A phenylalanine on a strand near the N terminus is the most distinctive residue of this site on the target, a DUF2190 family protein. The binder is a 71-residue minibinder. All structures and effects described here are computed from structure predictions, not measured.

Target sequence: MSVCFNGISDVVVTFQTASAAIGDLVAVSANKTVEKAGASDSICGLVVSKNGGFVGVQIKGAMELSCTDSAIALGRQEIVPDGSNGIKKPASGASGLPVLVVDMNSDKSKVTVIL

Starting binder: HHLSPEEEREIERFVNEVMRAVERRMRETGGMLSELSTNFTVDGKPGRVTFPVDPGAREFLREYMREVVNQ

Predicted complex (target, then binder):
Amino acid sequence: MSVCFNGISDVVVTFQTASAAIGDLVAVSANKTVEKAGASDSICGLVVSKNGGFVGVQIKGAMELSCTDSAIALGRQEIVPDGSNGIKKPASGASGLPVLVVDMNSDKSKVTVIL
Amino acid sequence: HHLSPEEEREIERFVNEVMRAVERRMRETGGMLSELSTNFTVDGKPGRVTFPVDPGAREFLREYMREVVNQ
């Protein structure tokens, strides 16, 4: 019998928040603190759980995100928040979060990324 | 089903590898880690387990893997 460890896939980290909710893309707003990301903010991750003033934020692993930018493509891409819990490409010349896009629906309104 | 000593050693080696990764992630996140998922294979068959990061995680993983191996 052989048991192989194939690594860690998903990582969830606890942050404080005033108002972030499950399903929000969040940015770091202060030490150990996140809030819902505005358009083009630096993405911290996706809120997957909430308990009182604390949220679990998925910072690594696969996730399905809403997308408002038809220019998004499969493969290595950079993304920023669109301001409404979806993603878009950064503006020309700007930086975004490097991700791997592995799946898209037909109109590109839902994309699966690996952070 | 009683697991053989070799099966128990394989499970313990796996659990130790996972717990080293937990410890590394705990340091990297300043103690803020709350949940992890790990991928594994048992004789080439893929599996995945999600667990809360707390003092019981090691024993949870042992019992989970005993059930997987015993299936």
């Amino acid at each position: 019998m052989s048991v192989c460890f194939n690594g860690i896939s998903d990582v969830v980290v606890t942050f404080q928040t005033a108002s972030a909710a499950i399903g929000d893309l969040v940015a770091v707003s202060a030490n150990k603190t996140v809030e819902k990301a505005g358009a083009s903010d630096s993405i911290c991750g996706l809120v997957v759980s909430k308990n009182g003033g604390f949220v679990g934020v998925q910072i690594k692993g696969a996730m399905e995100l809403s997308c408002t930018d038809s220019a998004i493509a499969l493969g290595r891409q950079e993304i920023v928040p669109d301001g409404s819990n979806g993603i878009k490409k950064p503006a020309s010349g700007a930086s975004g979060l490097p991700v791997l896009v592995v799946d898209m629906n037909s109109d590109k309104s839902k994309v699966t990324v690996i952070l | 089903h009683h697991l053989s000593p070799e099966e128990e050693r394989e499970i313990e080696r796996f659990v130790n590898e996972v717990m080293r990764a937990v410890e590394r992630r705990m340091r990297e996140t300043g103690g803020m880690l709350s949940e992890l998922s790990t991928n594994f294979t048992v004789d080439g068959k893929p599996g995945r387990v999600t667990f809360p990061v707390d003092p019981g995680a090691r024993e949870f993983l042992r019992e989970y893997m005993r059930e997987v191996v015993n299936q």

The binder's first strand pairs with the target backbone, while its first helix lies across target Met1, Val3, Phe5 and Ile8. Each trial is made on, and compared with, the best design so far, called the template.

In the A21E variant, the binder's predicted hold on the target is stronger. Like the alanine it replaces, Glu21 in the first helix packs against target Phe5 and Ile8, and its longer stem may cover them more fully. Elsewhere, binder Asn39 gains contact with target Asn6, and binder Thr29 leaves target Val13. A21E enters the template.

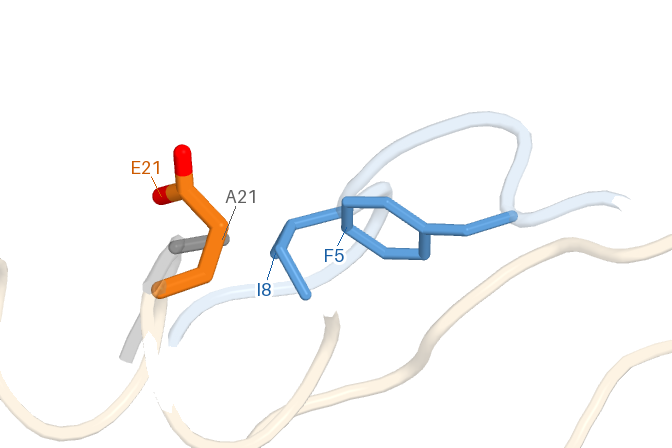
A21E beside target Phe5 and Ile8, with the old side chain gray, the new one orange and target residues blue. The close-ups each come from a single predicted structure, whose polar contacts are dashed; the text goes by what most predictions agree on, which may be fewer bonds.

If L33F is made, binding is likely to be far poorer. Binder Leu33, in the loop before the first strand, only grazes target Val11, Val12 and Val13, yet with phenylalanine no reliable complex is predicted. The rigid ring may not fit this loop.

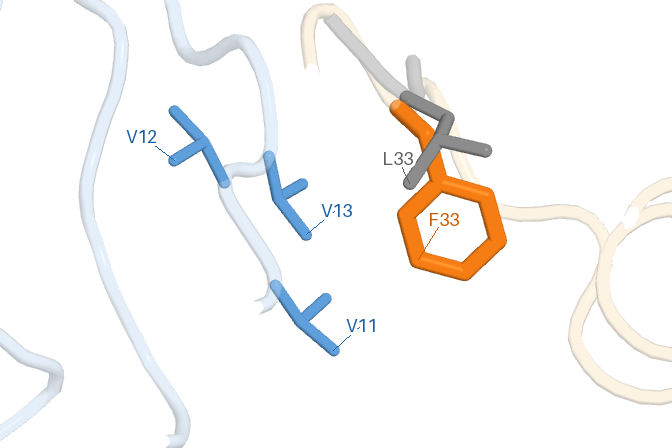
L33F with target Val11, Val12 and Val13.

The binder bearing E17M+L33Y is predicted to stick far worse than the template and has no dependable placement. Binder Glu17 rests on target Phe5, a reasonable partner for methionine. The second ring tried at position 33 is the likelier cause, although the substitutions are not separated.

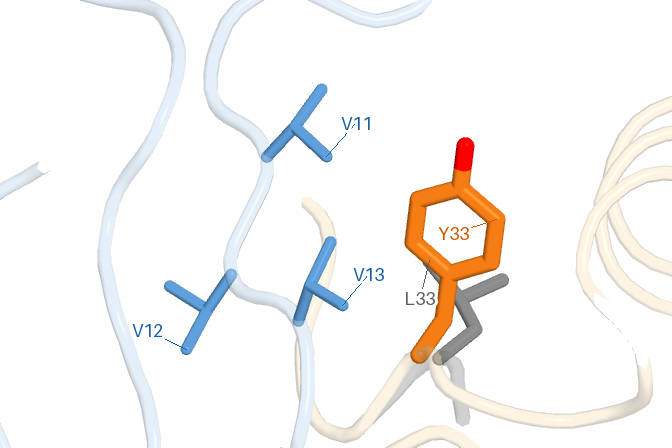
L33Y with target Val11, Val12 and Val13.

For predicted binding, E10R+L33R+T41E is strongly detrimental. In the template, binder Glu10 packs on target Met1 and Val3 and hydrogen-bonds to the Val3 backbone, while binder Thr41 pairs with target Cys4. The variant reverses the charge at position 10 and adds charges at the other two, and with no credible complex to inspect, none can be singled out.

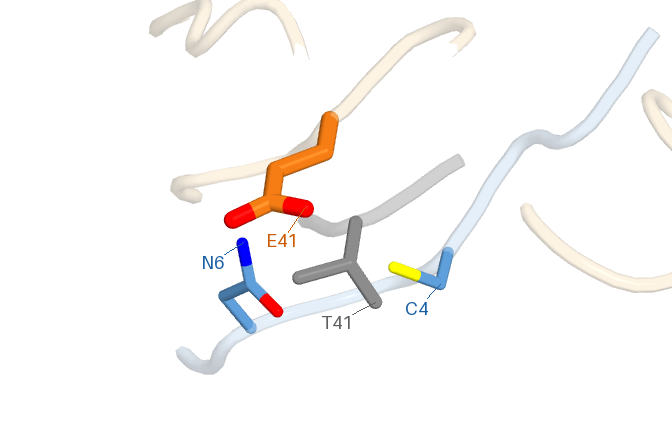
T41E with target Cys4 and Asn6.

With E10D+E35F+S37D, the modelled hold is far weaker, and the binder's position becomes uncertain. Binder Glu35 normally pairs with target Val12, and binder Ser37 with target Ser9 and Asp10. An aspartate at 37 might repel Asp10, while one at 10 might fall short of target Val3, but neither idea is tested alone.

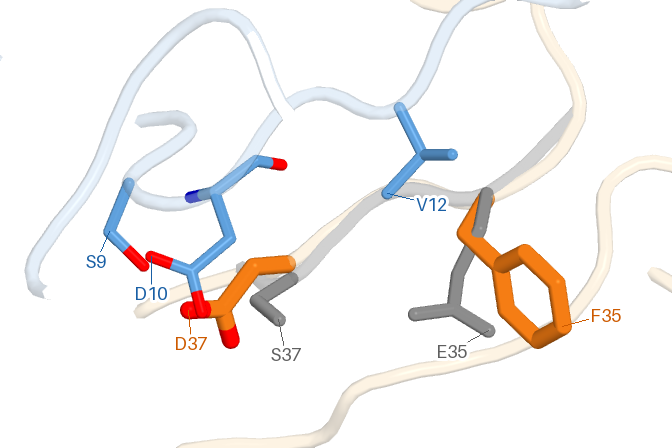
S37D and E35F, laid onto the template's pose, with target Ser9, Asp10 and Val12.

If E10A+M32F+F40Y is introduced, binding is expected to be poorer. Binder Ala10 still touches target Val3 but loses the hydrogen bond and the contact with Met1. Binder Phe32 remains bonded to target Thr14 and packed on Lys32, yet gives up Val13 and Phe15, which the flexible methionine reaches. Binder Tyr40 stays peripheral. These losses plausibly outweigh new hydrogen bonds between binder Thr41 and target Asn6.

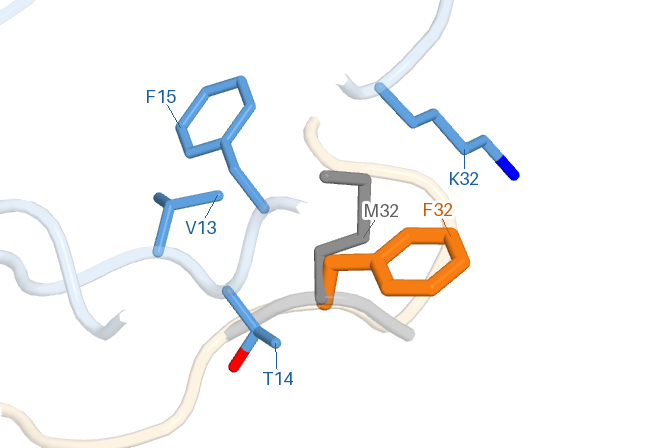
M32F with target Val13, Thr14, Phe15 and Lys32.

The binder carrying L36I+T41I is predicted to adhere far worse than the template, with no trustworthy docking. Binder Leu36 ordinarily packs on target Ile8 and Val11, and isoleucine moves its branch closer to the backbone. Binder Ile41 lacks the threonine hydroxyl near target Cys4 and Asn6. Either could be responsible.

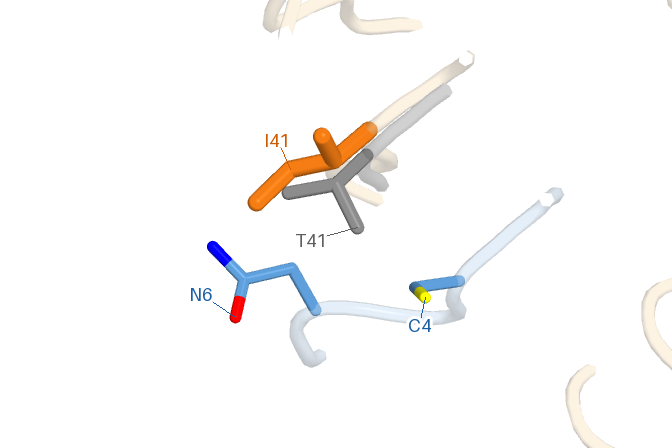
T41I with target Cys4 and Asn6.

On its own, L36V is detrimental to computed binding. Binder Val36 keeps target Ile8 but no longer reaches Val11, which suggests that leucine's length is needed to span both hydrophobic side chains.

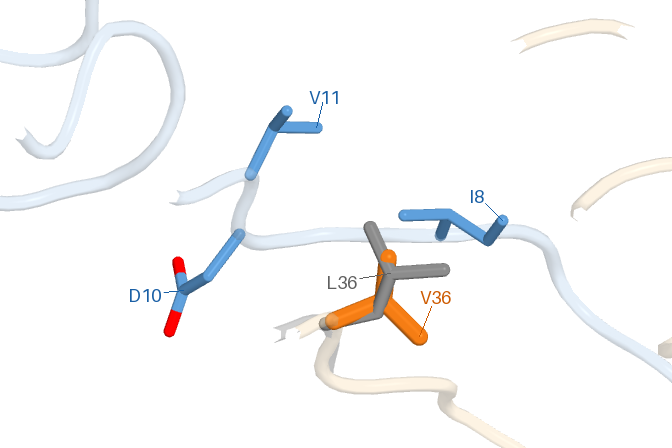
L36V with target Ile8, Asp10 and Val11.

In the E17R variant, the predicted hold is stronger. Binder Arg17 packs on target Phe5, as the glutamate does, so the contacts alone do not explain the gain. Arginine can lay its long stem and flat, positive tip against an aromatic ring, which may contribute. E17R is carried forward.

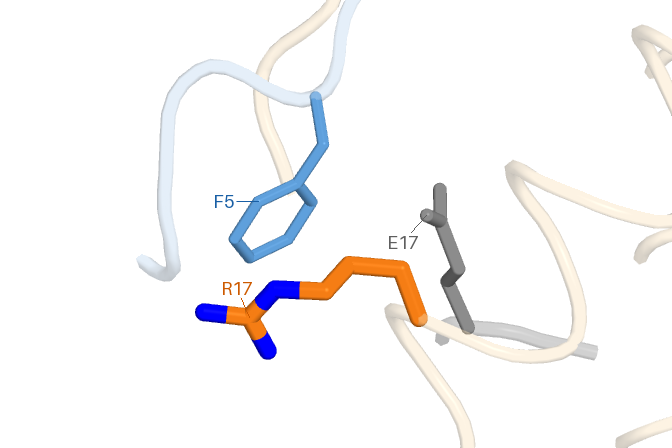
E17R with target Phe5.

If T38V is made, binding is likely to be poorer. Binder Thr38 hydrogen-bonds to the backbone of target Gly7, whereas valine, similar in shape but without a hydroxyl, packs on target Phe5. Binder Ser37 gains hydrogen bonds to target Ser9 and Asp10, but in this template the exchange apparently does not pay.

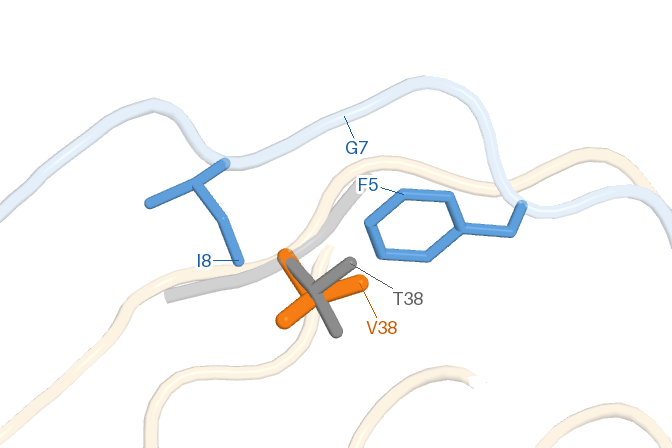
T38V with target Phe5, Gly7 and Ile8.

The binder bearing L33H is expected to stick far worse than the template. Leucine's light contact with target Val11 and Val12 gives way to a complex that cannot be reliably modelled. Histidine is smaller and more polar than phenylalanine, so the shared difficulty may be ring shape.

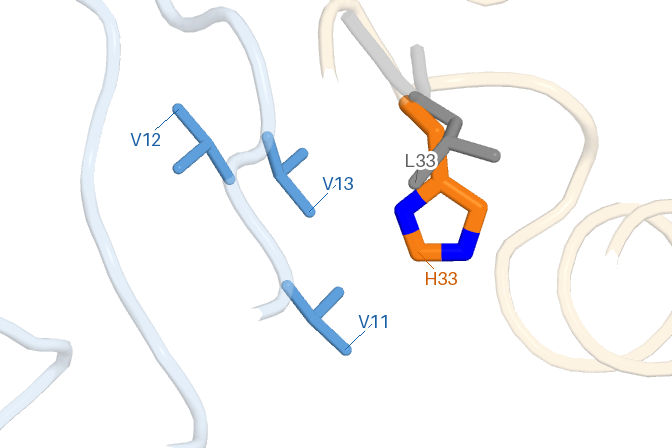
L33H with target Val11, Val12 and Val13.

As far as predicted binding goes, N39H is detrimental. Binder His39 preserves the backbone pairing with target Asn6 and Gly7, still packs on Asn6, and adds a hydrogen bond to target Ser9. The contacts do not account for the decline.

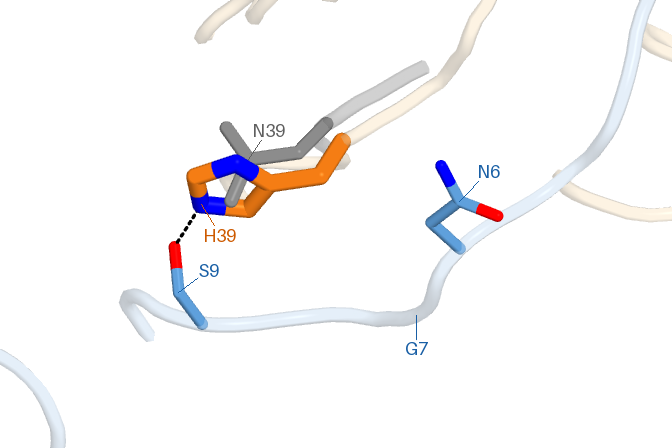
N39H with target Asn6, Gly7 and Ser9.

In the R25L+T38V+N39D variant, the modelled hold is stronger. Binder Leu25 loses the arginine's contact with target Ile8, Val38 again trades the Gly7 bond for packing on Phe5, and Asp39 keeps its backbone pairing but stops packing on Asn6. Binder Ser37 and Thr41 gain hydrogen bonds to target Ser9 and Asn6, respectively, while binder Arg48 loses its salt bridge to target Asp10 and binder Val42 leaves target Met1. Since T38V alone is unfavorable, the gain presumably depends on one or both companions. All three join the template.

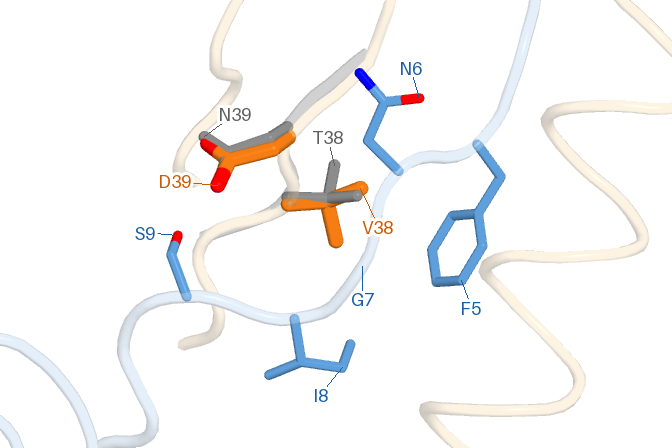
N39D and T38V with target Phe5, Asn6, Gly7, Ile8 and Ser9.

If S37R+F40T is made, binding is likely to be far poorer. Binder Arg37 keeps its strand pairing and forms a salt bridge with target Asp10, and binder Thr40 gains a backbone hydrogen bond to target Asn6. However, binder Glu10 loses its bond to target Val3, Val42 its packing on Val3, and Arg48 its bond to target Ser9. Phe40, though scarcely touching the target, may support the binder's own fold.

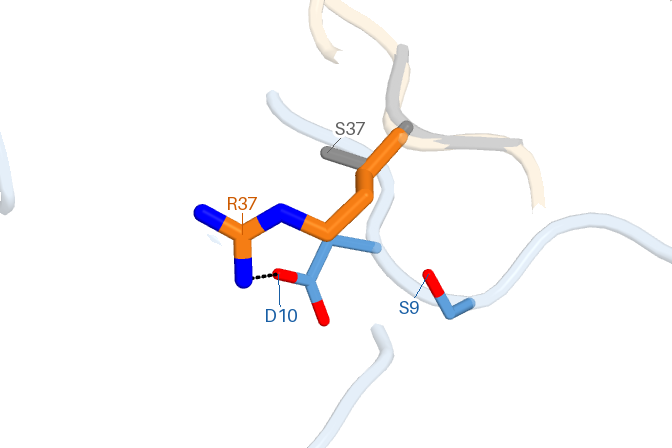
S37R with target Ser9 and Asp10.

The binder bearing L25W+L33V is predicted to stick better than the template. Binder Leu25 has no consistent target contact, whereas Trp25 reaches target Val11 and Lys60, its broad ring suiting both a hydrophobic side chain and a lysine stem. Binder Val33 only skims Val11, Val12 and Val13, as leucine does, and binder Phe14 gains packing on target Cys4. The tryptophan is a plausible source of the gain but is not tested alone. Both substitutions are retained.

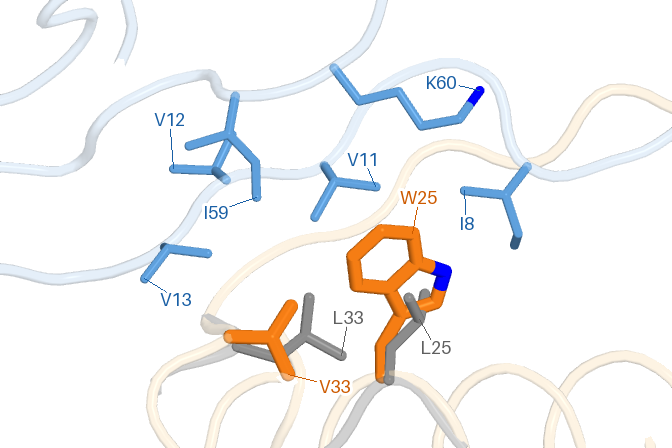
L25W and L33V with target Ile8, Val11, Val12, Val13, Ile59 and Lys60.

For computed binding, F14Y+D43N is strongly detrimental. Binder Tyr14 keeps the packing on target Val3, Cys4 and Phe5, but brings a hydroxyl to a largely nonpolar patch. Binder Asn43 still pairs with target Ser2, yet loses the aspartate's additional bond to that backbone and its packing on Met1. Either substitution may contribute.

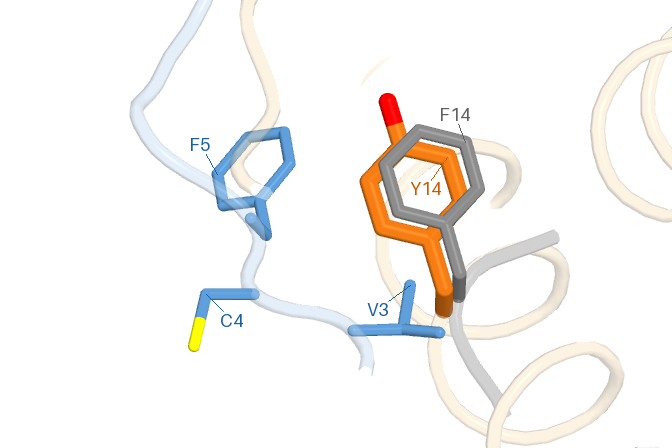
F14Y with target Val3, Cys4 and Phe5.

The best design carries E17R+A21E+R25W+L33V+T38V+N39D. It is predicted to bind far better than the starting binder, with a confidently modelled interface.

Final binder: HHLSPEEEREIERFVNRVMREVERWMRETGGMVSELSVDFTVDGKPGRVTFPVDPGAREFLREYMREVVNQ

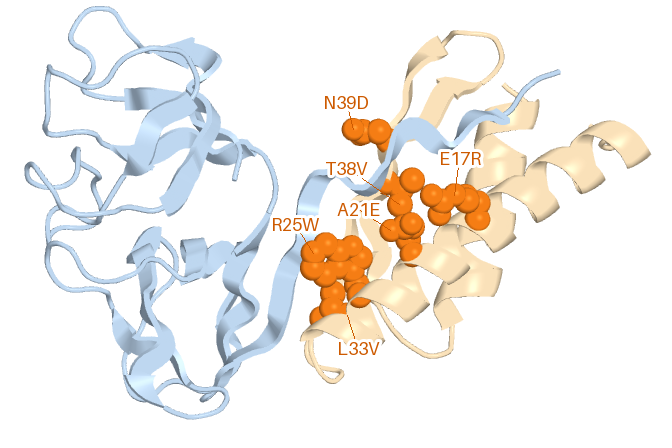
The final complex, with the target pale blue, the binder pale orange and side chains that differ from the start as orange spheres.

The predictions favor a binder whose residues 34 to 43 pair with the target backbone between Val12 and Ser2, with a helix covering the adjacent hydrophobic side chains. Target Phe5 is surrounded by binder Phe14, Arg17, Val18, Glu21 and Val38, and longer side chains at 17 and 21 suit it even when charged. Leucine at binder position 36 spans target Ile8 and Val11, tryptophan at 25 reaches Val11 and Lys60, and methionine at 32 reaches Val13 and Phe15. Binder Glu10 and Asp43 bond to the target's N-terminal backbone and, like Ser37 and Thr41, appear worth keeping, although they are only ever replaced in combination.

Binder position 33 appears to want an aliphatic residue such as leucine or valine, as every variant with a ring or arginine there is predicted to fare far worse. The predictions also disfavor shortening Leu36, histidine at 39, and valine at 38 without its accompanying substitutions. An added hydrogen bond or salt bridge is not enough by itself to signal better predicted binding.